Substitutions in a nanobody modelled against a Mesorhizobium CENP-V/GFA domain-containing protein

The starting design is a 118-residue nanobody (VHH) that sits against a CENP-V/GFA domain-containing protein from Mesorhizobium, chiefly through its binding loops and the strands beside them. Nothing here is measured: all structures and effects on binding are computed predictions.

Target sequence: MALSGHCMCGAVTWTYSGVIIRNLVCHCADCQRATSSPFTAFLGLRPDDLSWAGDIRHYESSTDTFRGFCPSCGTRLYFRSTRWSSEIHVHAATLTDPGDYRPDAQVFMRSRLKWLDRLPSIPTHDGFQKQPARRSGA

Starting design: DVQLVESGGGLVQPGGSLRLSCVASGFLISGSDMGWVRQAPGKGLEWVSEINYRGETEYADSVKGRFAISRDNAKNTLYLQMNRLKPEDTAVYYCARGEELIFLHGYAGQGTQVTVSS

Backbone model:
Amino acid sequence: MALSGHCMCGAVTWTYSGVIIRNLVCHCADCQRATSSPFTAFLGLRPDDLSWAGDIRHYESSTDTFRGFCPSCGTRLYFRSTRWSSEIHVHAATLTDPGDYRPDAQVFMRSRLKWLDRLPSIPTHDGFQKQPARRSGA
Amino acid sequence: DVQLVESGGGLVQPGGSLRLSCVASGFLISGSDMGWVRQAPGKGLEWVSEINYRGETEYADSVKGRFAISRDNAKNTLYLQMNRLKPEDTAVYYCARGEELIFLHGYAGQGTQVTVSS
Repeated sequence: MALSGHCMCGAVTWTYSGVIIRNLVCHCADCQRATSSPFTAFLGLRPDDLSWAGDIRHYESSTDTFRGFCPSCGTRLYFRSTRWSSEIHVHAATLTDPGDYRPDAQVFMRSRLKWLDRLPSIPTHDGFQKQPARRSGA
Repeated sequence: DVQLVESGGGLVQPGGSLRLSCVASGFLISGSDMGWVRQAPGKGLEWVSEINYRGETEYADSVKGRFAISRDNAKNTLYLQMNRLKPEDTAVYYCARGEELIFLHGYAGQGTQVTVSS
């Protein structure tokens, strides 16, 4: 079953024909800073089965370790190291349907931002327009 | 230019101590998770210890109570204090930025050699 995805502006697309190696949610400080988000979700993929279209640039964040992004829109696309592994991690939010993602494990839980525990208890809105907070009880 | 340079290894008798250093450049260790891994002759990489950006630490069971990871943010340097060394601690030791640890595969690089022999 093939997977596909794209950056925000559509200039970069990808397709994948292999099996998923592992799906990791990463809480490490570097992933938080790289994505400006509390964590990121990765598809662990085989590079040989992954095809890219469009211009991708990268930042070498550690020796032989690269974080790829779309230079037009800034979307973070991949995280790969040739020093340690040939496995490539593609940001799951770039999937054509990110709702299809199924995580296998979470890593760097010691660095997980503790305020994430409060998210279920803070007010929610179904859309952008503000709505009254749900009233307690009947 | 991101670089990690390990030092402080050497030959030591069983029961001895060594302190390894890892000087980082090109990024701030204060904003990263950092760790130590080791590779014994003929074996794969073994995770040894980790310190997160808040200073919380974790250790492999084989070294817990004997090794202590620490850092000096002002010097951008990570340390591994190794006490009560055993022959099975003999390995090349590498420091790694936390992001690299998820890839735990063989590494061909400098590292610092620690040899524990009677």

Residues are numbered sequentially along each chain, not by an antibody scheme. Initially, binder Asp33 and residues from Glu50 to Glu58 face target Ala29, Phe108, Arg110 and Ser111. The binder's long third loop runs from a salt bridge between its Arg97 and target Asp30 across target Ser62, Phe79, Trp84 and His89. Each design is made from, and compared with, the best so far, called the parent.

Design 1. The Glu99Tyr variant is predicted to be a stronger binder than its parent. The glutamate hydrogen-bonds to target Ser61 and Ser62 and pairs with target Arg67, but lies near the like charge of target Asp30. Tyrosine instead settles among target Leu24, Cys26, Cys31, Phe42, Phe79 and Val107 and hydrogen-bonds to target His89. Filling this largely nonpolar pocket and relieving the repulsion probably outweigh the polar contacts surrendered. Tyr99 is carried forward.

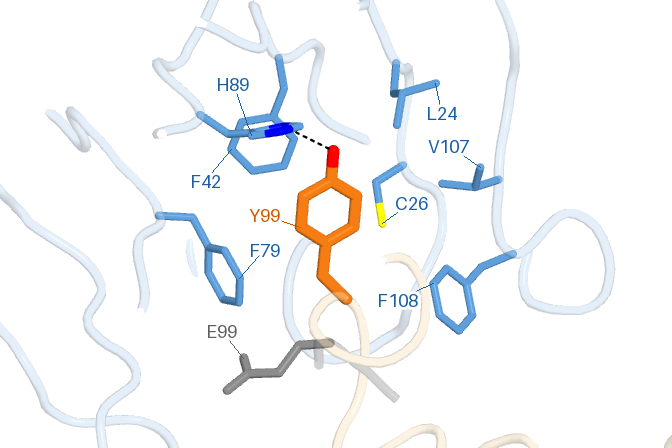
Glu99Tyr, with the old side chain in gray, the new one in orange and target residues, including Phe42, Phe79 and His89, in blue. Only one of the repeated predictions is pictured each time, with dashes for its possible hydrogen bonds; the text counts only contacts that most of the models share.

Design 2. With Glu58Asp, predicted binding improves relative to the parent. Both acids lie against target Arg110 and form a salt bridge with it. The shorter side chain may hold that pairing with less loss of freedom, but the contacts themselves do not explain the gain. Asp58 is kept.

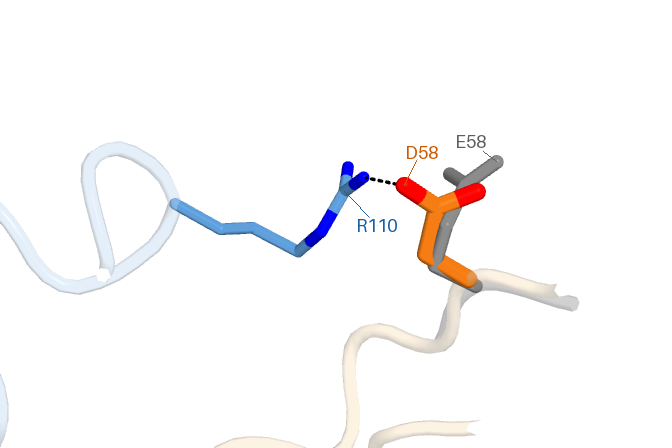
Glu58Asp beside target Arg110.

Design 3. For Asn52Thr with Glu100Tyr, modelled binding is weakened. Threonine touches target Arg110 but lacks the asparagine's hydrogen bond to its backbone. Tyrosine rests on target Ser81, giving up the glutamate's hydrogen bond to target Ser62 and its contacts with target Phe79 and Trp84. The lost hydrogen bonds are a plausible cause, although neither substitution is isolated. The parent stays.

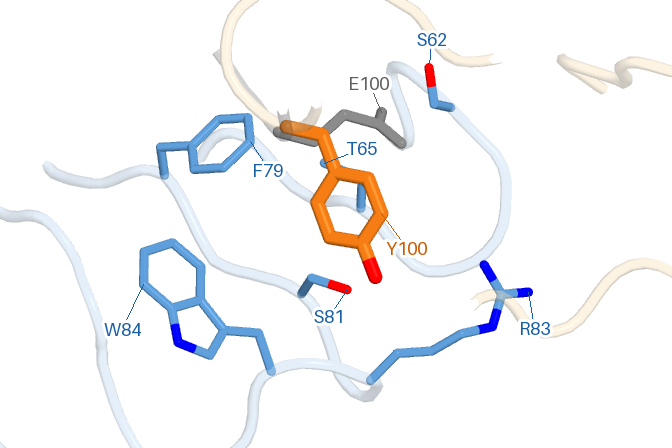
Glu100Tyr among target residues including Ser62, Phe79, Ser81 and Trp84.

Design 4. The computed effect of Asp33Met with Phe103Tyr is to weaken binding greatly. In the parent, binder Asp33 hydrogen-bonds to target Ser111 and the backbone of target Ala29, while binder Phe103 lies against target Phe79, Trp84, Glu87 and His89. The variant cannot be placed reliably, so its contacts are unknown. Methionine could not reproduce the aspartate's hydrogen bonds, but the added hydroxyl at position 103 may also matter. Both substitutions are dropped.

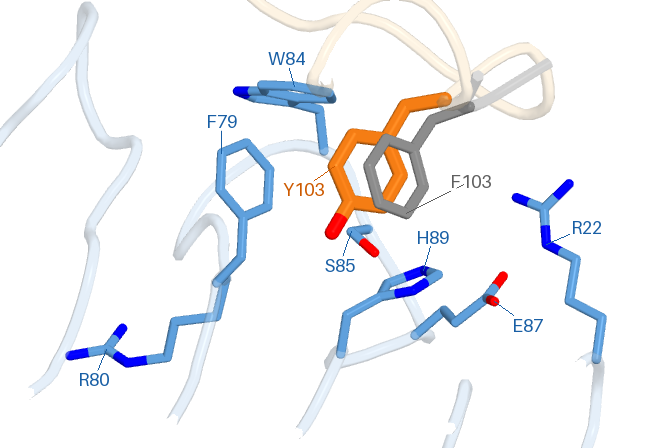
Phe103Tyr with target Phe79, Trp84, Glu87 and His89 among its neighbours.

Design 5. Phe103Asn is predicted to be a roughly neutral change. Of the phenylalanine's partners, asparagine retains only target Trp84. Elsewhere, binder Glu100 gains a hydrogen bond to target Thr65, and binder Ile102 and Leu104 reach target Trp84 and Arg22, respectively. These adjustments may compensate for the missing ring. The parent keeps Phe103.

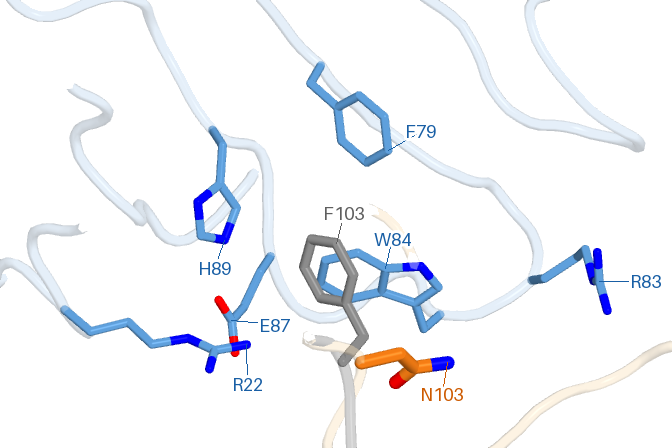
Phe103Asn near target Arg22, Phe79, Trp84 and His89.

Design 6. With Ser32Asp and Gly98Ile, affinity is estimated to be far lower than the parent's. Binder Ser32 hydrogen-bonds to target Asp30, and binder Gly98 just grazes target Cys28, Asp30 and Phe108. No dependable arrangement emerges for the variant. An aspartate could repel target Asp30, and isoleucine could crowd a space that suits glycine; either might account for the loss. Neither is retained.

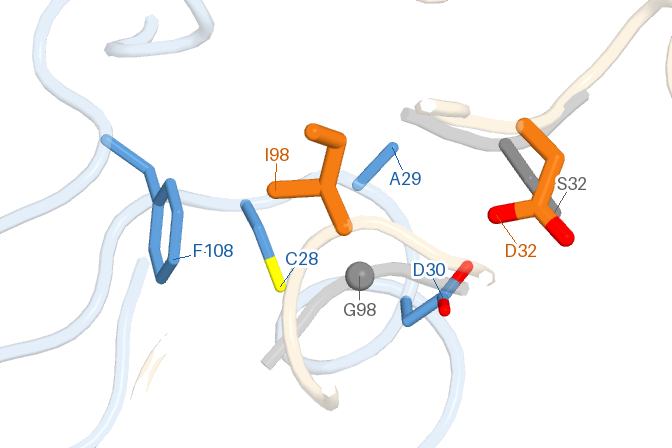
Gly98Ile and Ser32Asp with target Cys28, Ala29, Asp30 and Phe108.

Design 7. The Glu50Leu variant is expected to bind more strongly than the parent. Both side chains contact target Phe108, and the only other difference is that binder Glu56 no longer touches target Arg110. Leucine probably suits the aromatic ring better because it covers a nonpolar surface without withdrawing a charge from water. Leu50 joins the parent.

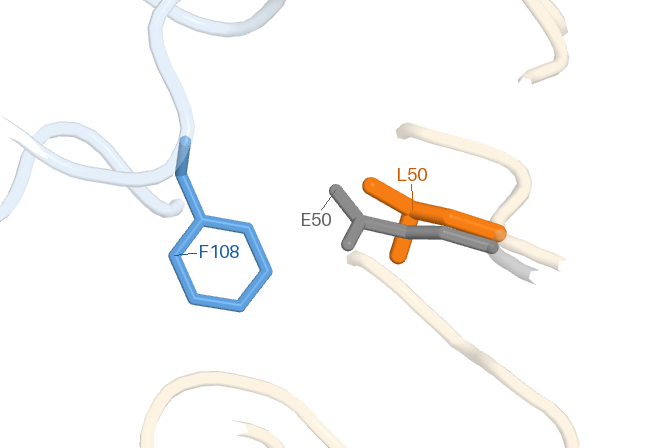
Glu50Leu beside target Phe108.

Design 8. With Arg54His and Tyr99Phe, predicted binding deteriorates. The arginine hydrogen-bonds to the backbone of target Arg110, whereas histidine finds no lasting partner. Phenylalanine occupies the same pocket as tyrosine but has no hydroxyl to bond with target His89. Each substitution thus removes a polar anchor, and their contributions cannot be separated. The parent is unchanged.

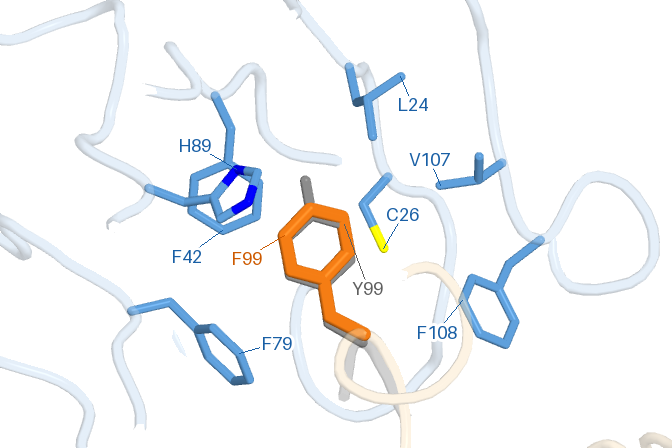
Tyr99Phe among target residues including Leu24, Phe42, Phe79 and His89.

Design 9. For Gly31Glu with His105Glu, modelled binding is improved. Both original residues only brush the target. Binder Glu31 now forms a salt bridge with target Arg33, while binder Glu105 hydrogen-bonds to target Ser86 and pairs backbone to backbone with target Trp84. Together these additions appear to outweigh the proximity of binder Glu105 to the like charge of target Glu87. Both are carried forward.

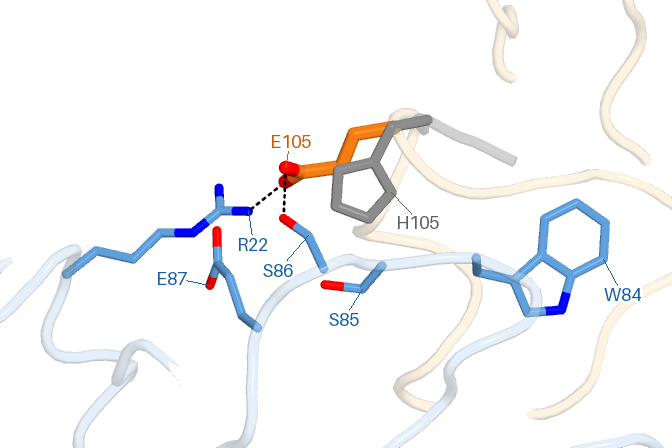
His105Glu alongside target Arg22, Trp84, Ser85, Ser86 and Glu87.

Design 10. The computed effect of Tyr99Trp with Ile102Met is to weaken binding. Tryptophan keeps most pocket contacts and a hydrogen bond to target His89, and methionine touches target Val107 and Phe108 as isoleucine does. However, binder framework residues Val37, Leu45 and Tyr94 lose contact with target Trp84. The larger ring may shift how the nanobody sits, though a role for methionine is not excluded. Both substitutions are set aside.

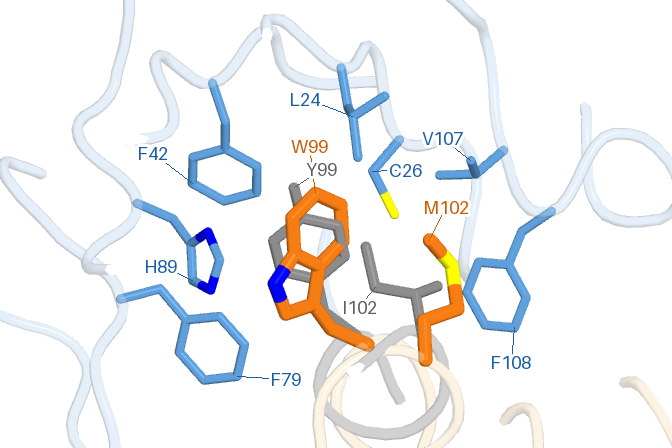
Tyr99Trp and Ile102Met near target Phe42, Phe79, His89, Val107 and Phe108.

Design 11. Asp33His is predicted to give a much worse binder. The aspartate fits against target Cys28 and Phe108 while hydrogen-bonding to target Ala29 and Ser111. The variant's position is too uncertain for contacts to be assigned. A bulky, mostly neutral ring probably cannot replace a carboxylate in this polar niche. Asp33 stays.

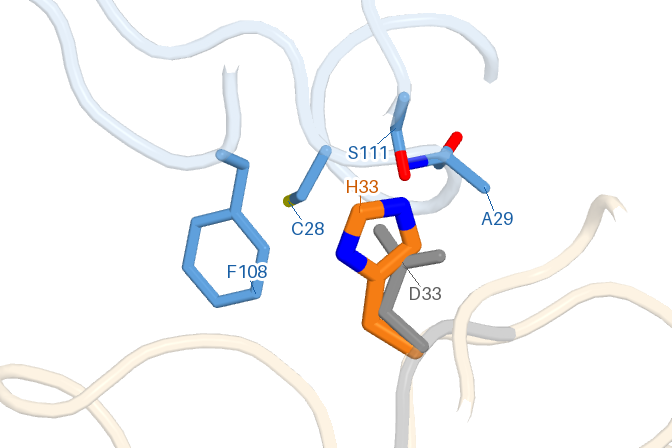
Asp33His, with the variant laid onto the parent's pose, beside target Cys28, Ala29, Phe108 and Ser111.

Design 12. With the reversions Tyr99Glu and Glu105His, affinity is estimated to be far below the parent's. Binder Glu99 leaves most of the pocket and returns to target Ser61, Ser62 and Arg67, again close to target Asp30. Histidine hydrogen-bonds to target Ser85 in place of the bonds to target Trp84 and Ser86. The salt bridge from binder Glu31 to target Arg33 also disappears, suggesting that the disturbance spreads beyond the substituted sites. The parent stands.

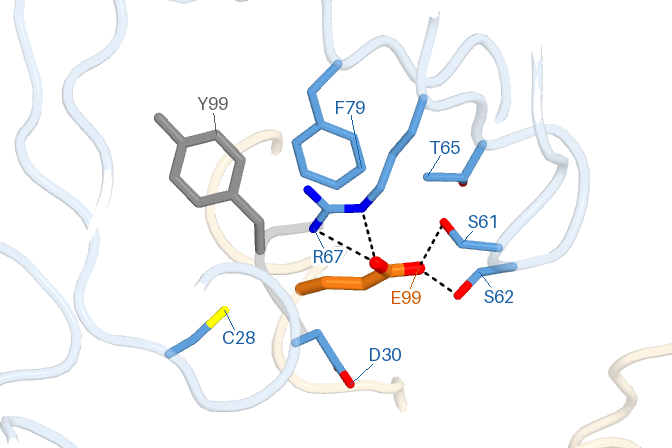
Tyr99Glu with target residues including Asp30, Ser61, Ser62 and Arg67.

Design 13. The Glu100Val variant is expected to be a far weaker binder than the parent. The glutamate hydrogen-bonds to target Ser62, Thr65 and Trp84, whereas valine makes no persistent contact. Binder Ser32 also loses its bond to target Asp30, and binder Val37 and Leu45 part from target Trp84. The glutamate's polar network therefore seems to help seat the wider interface, and Glu100 is retained.

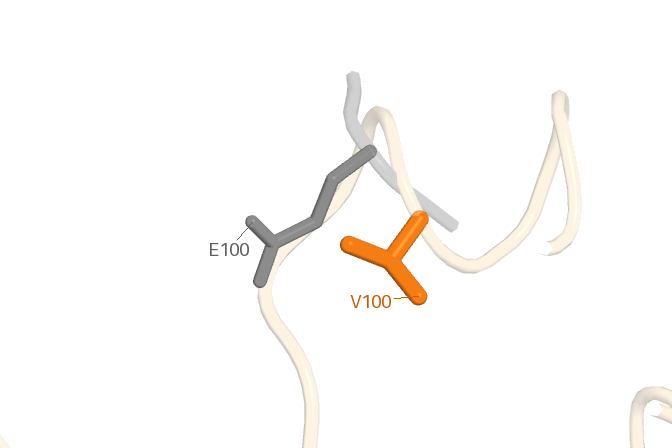
Glu100Val, with the parent laid onto the variant's pose and no target residue near enough to draw.

Design 14. With Tyr99Glu alone, predicted binding declines. Here glutamate stays in the pocket, touching target Phe42 and Phe79 and hydrogen-bonding to target His89, but it loses target Cys26, Cys31 and Val107. The hydrogen bond apparently cannot make up for the missing ring. The decline is smaller than in design 12, which suggests that binder Glu105 contributes, at least in this background. Tyr99 stays.

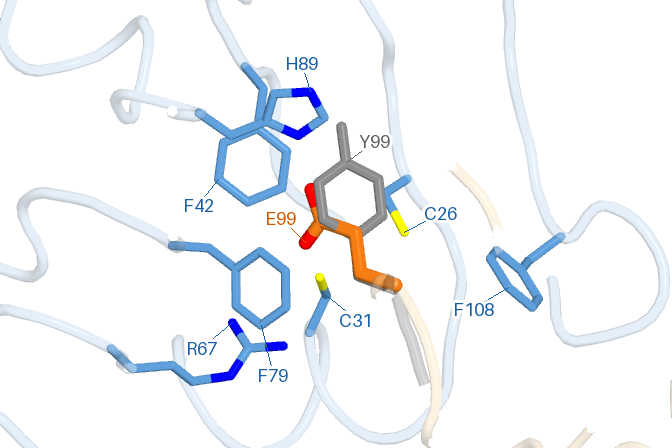
Tyr99Glu among target residues including Cys26, Cys31, Phe42, Phe79 and His89.

Design 15. For Gly98Arg with Ile102Phe, modelled binding is sharply weakened. In the parent, the glycine skims target Cys28, Asp30 and Phe108, and the isoleucine rests on target Val107 and Phe108. The variant yields no trustworthy complex. Both substitutions add bulk, so crowding is plausible, but as in design 6 the effect of replacing glycine is not isolated. Neither is kept.

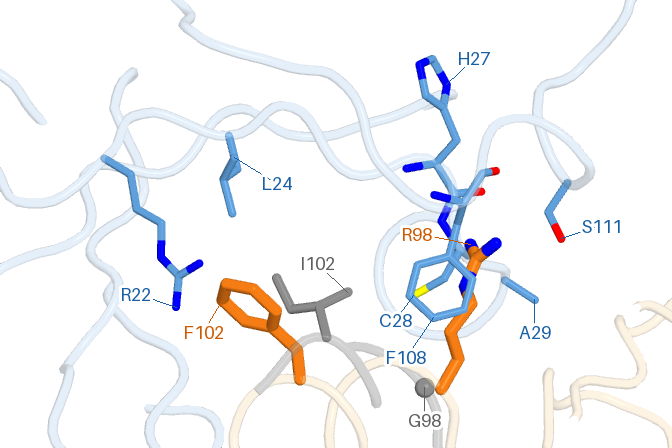
Ile102Phe and Gly98Arg, with the variant laid onto the parent's pose, near target Arg22, Leu24, Cys28 and Phe108.

Design 16. Asp33Glu is computed to leave binding about as it is. Glutamate preserves the contacts with target Cys28 and Phe108 and the hydrogen bonds to target Ala29 and Ser111, although binder Tyr107 loses target Asp64 and Thr82. The carboxylate appears to matter more here than the exact chain length. The parent keeps Asp33.

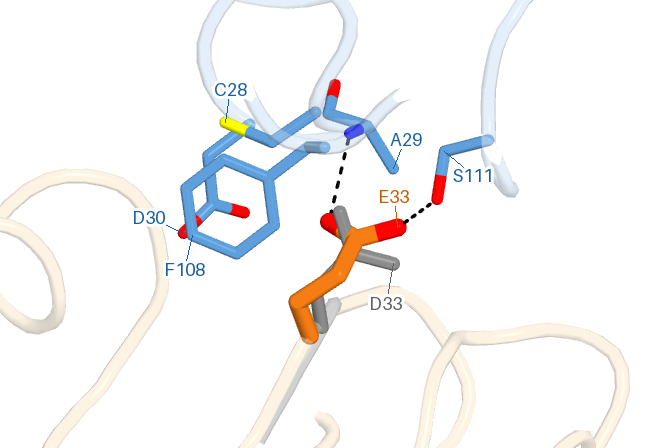
Asp33Glu with target Cys28, Ala29, Asp30, Phe108 and Ser111.

The best overall is design 9, which carries Gly31Glu, Glu50Leu, Glu58Asp, Glu99Tyr and His105Glu. It is predicted to bind far better than the starting design, and its interface is modelled with confidence.

Final design: DVQLVESGGGLVQPGGSLRLSCVASGFLISESDMGWVRQAPGKGLEWVSLINYRGETDYADSVKGRFAISRDNAKNTLYLQMNRLKPEDTAVYYCARGYELIFLEGYAGQGTQVTVSS

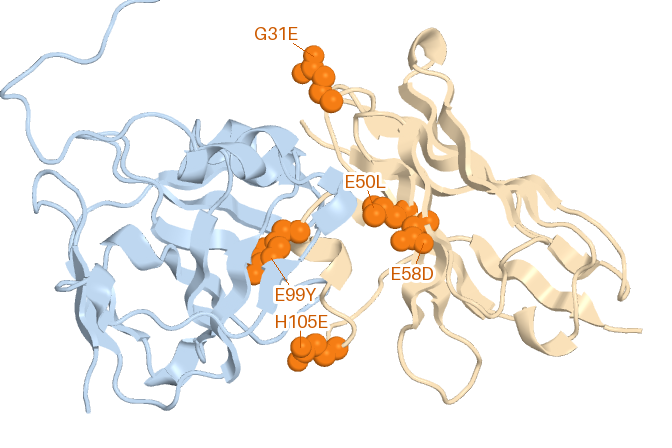
The whole final complex, with the target in pale blue, the binder in pale orange and side chains that differ from the start as orange spheres.

Against this target, the predictions favor a filled nonpolar pocket surrounded by polar anchors. Tyrosine at binder position 99 both occupies the pocket around target Phe42 and Phe79 and bonds to target His89. The anchors are an aspartate or glutamate at binder position 33, facing target Ala29 and Ser111, and a glutamate at position 100, facing target Ser62, Thr65 and Trp84. Leucine is favored at position 50 against target Phe108, and aspartate at 58 against target Arg110. Glutamates at binder positions 31 and 105 are favored as a pair, while 103 tolerates asparagine.

The predictions argue against histidine at binder position 33, valine at 100 and glutamate at 99. Less certainly, because the evidence comes from paired substitutions, they also disfavor bulk at 98 or 102, an acid at 32, phenylalanine or tryptophan at 99, and loss of the hydrogen bonds from 52 and 54 to the backbone of target Arg110.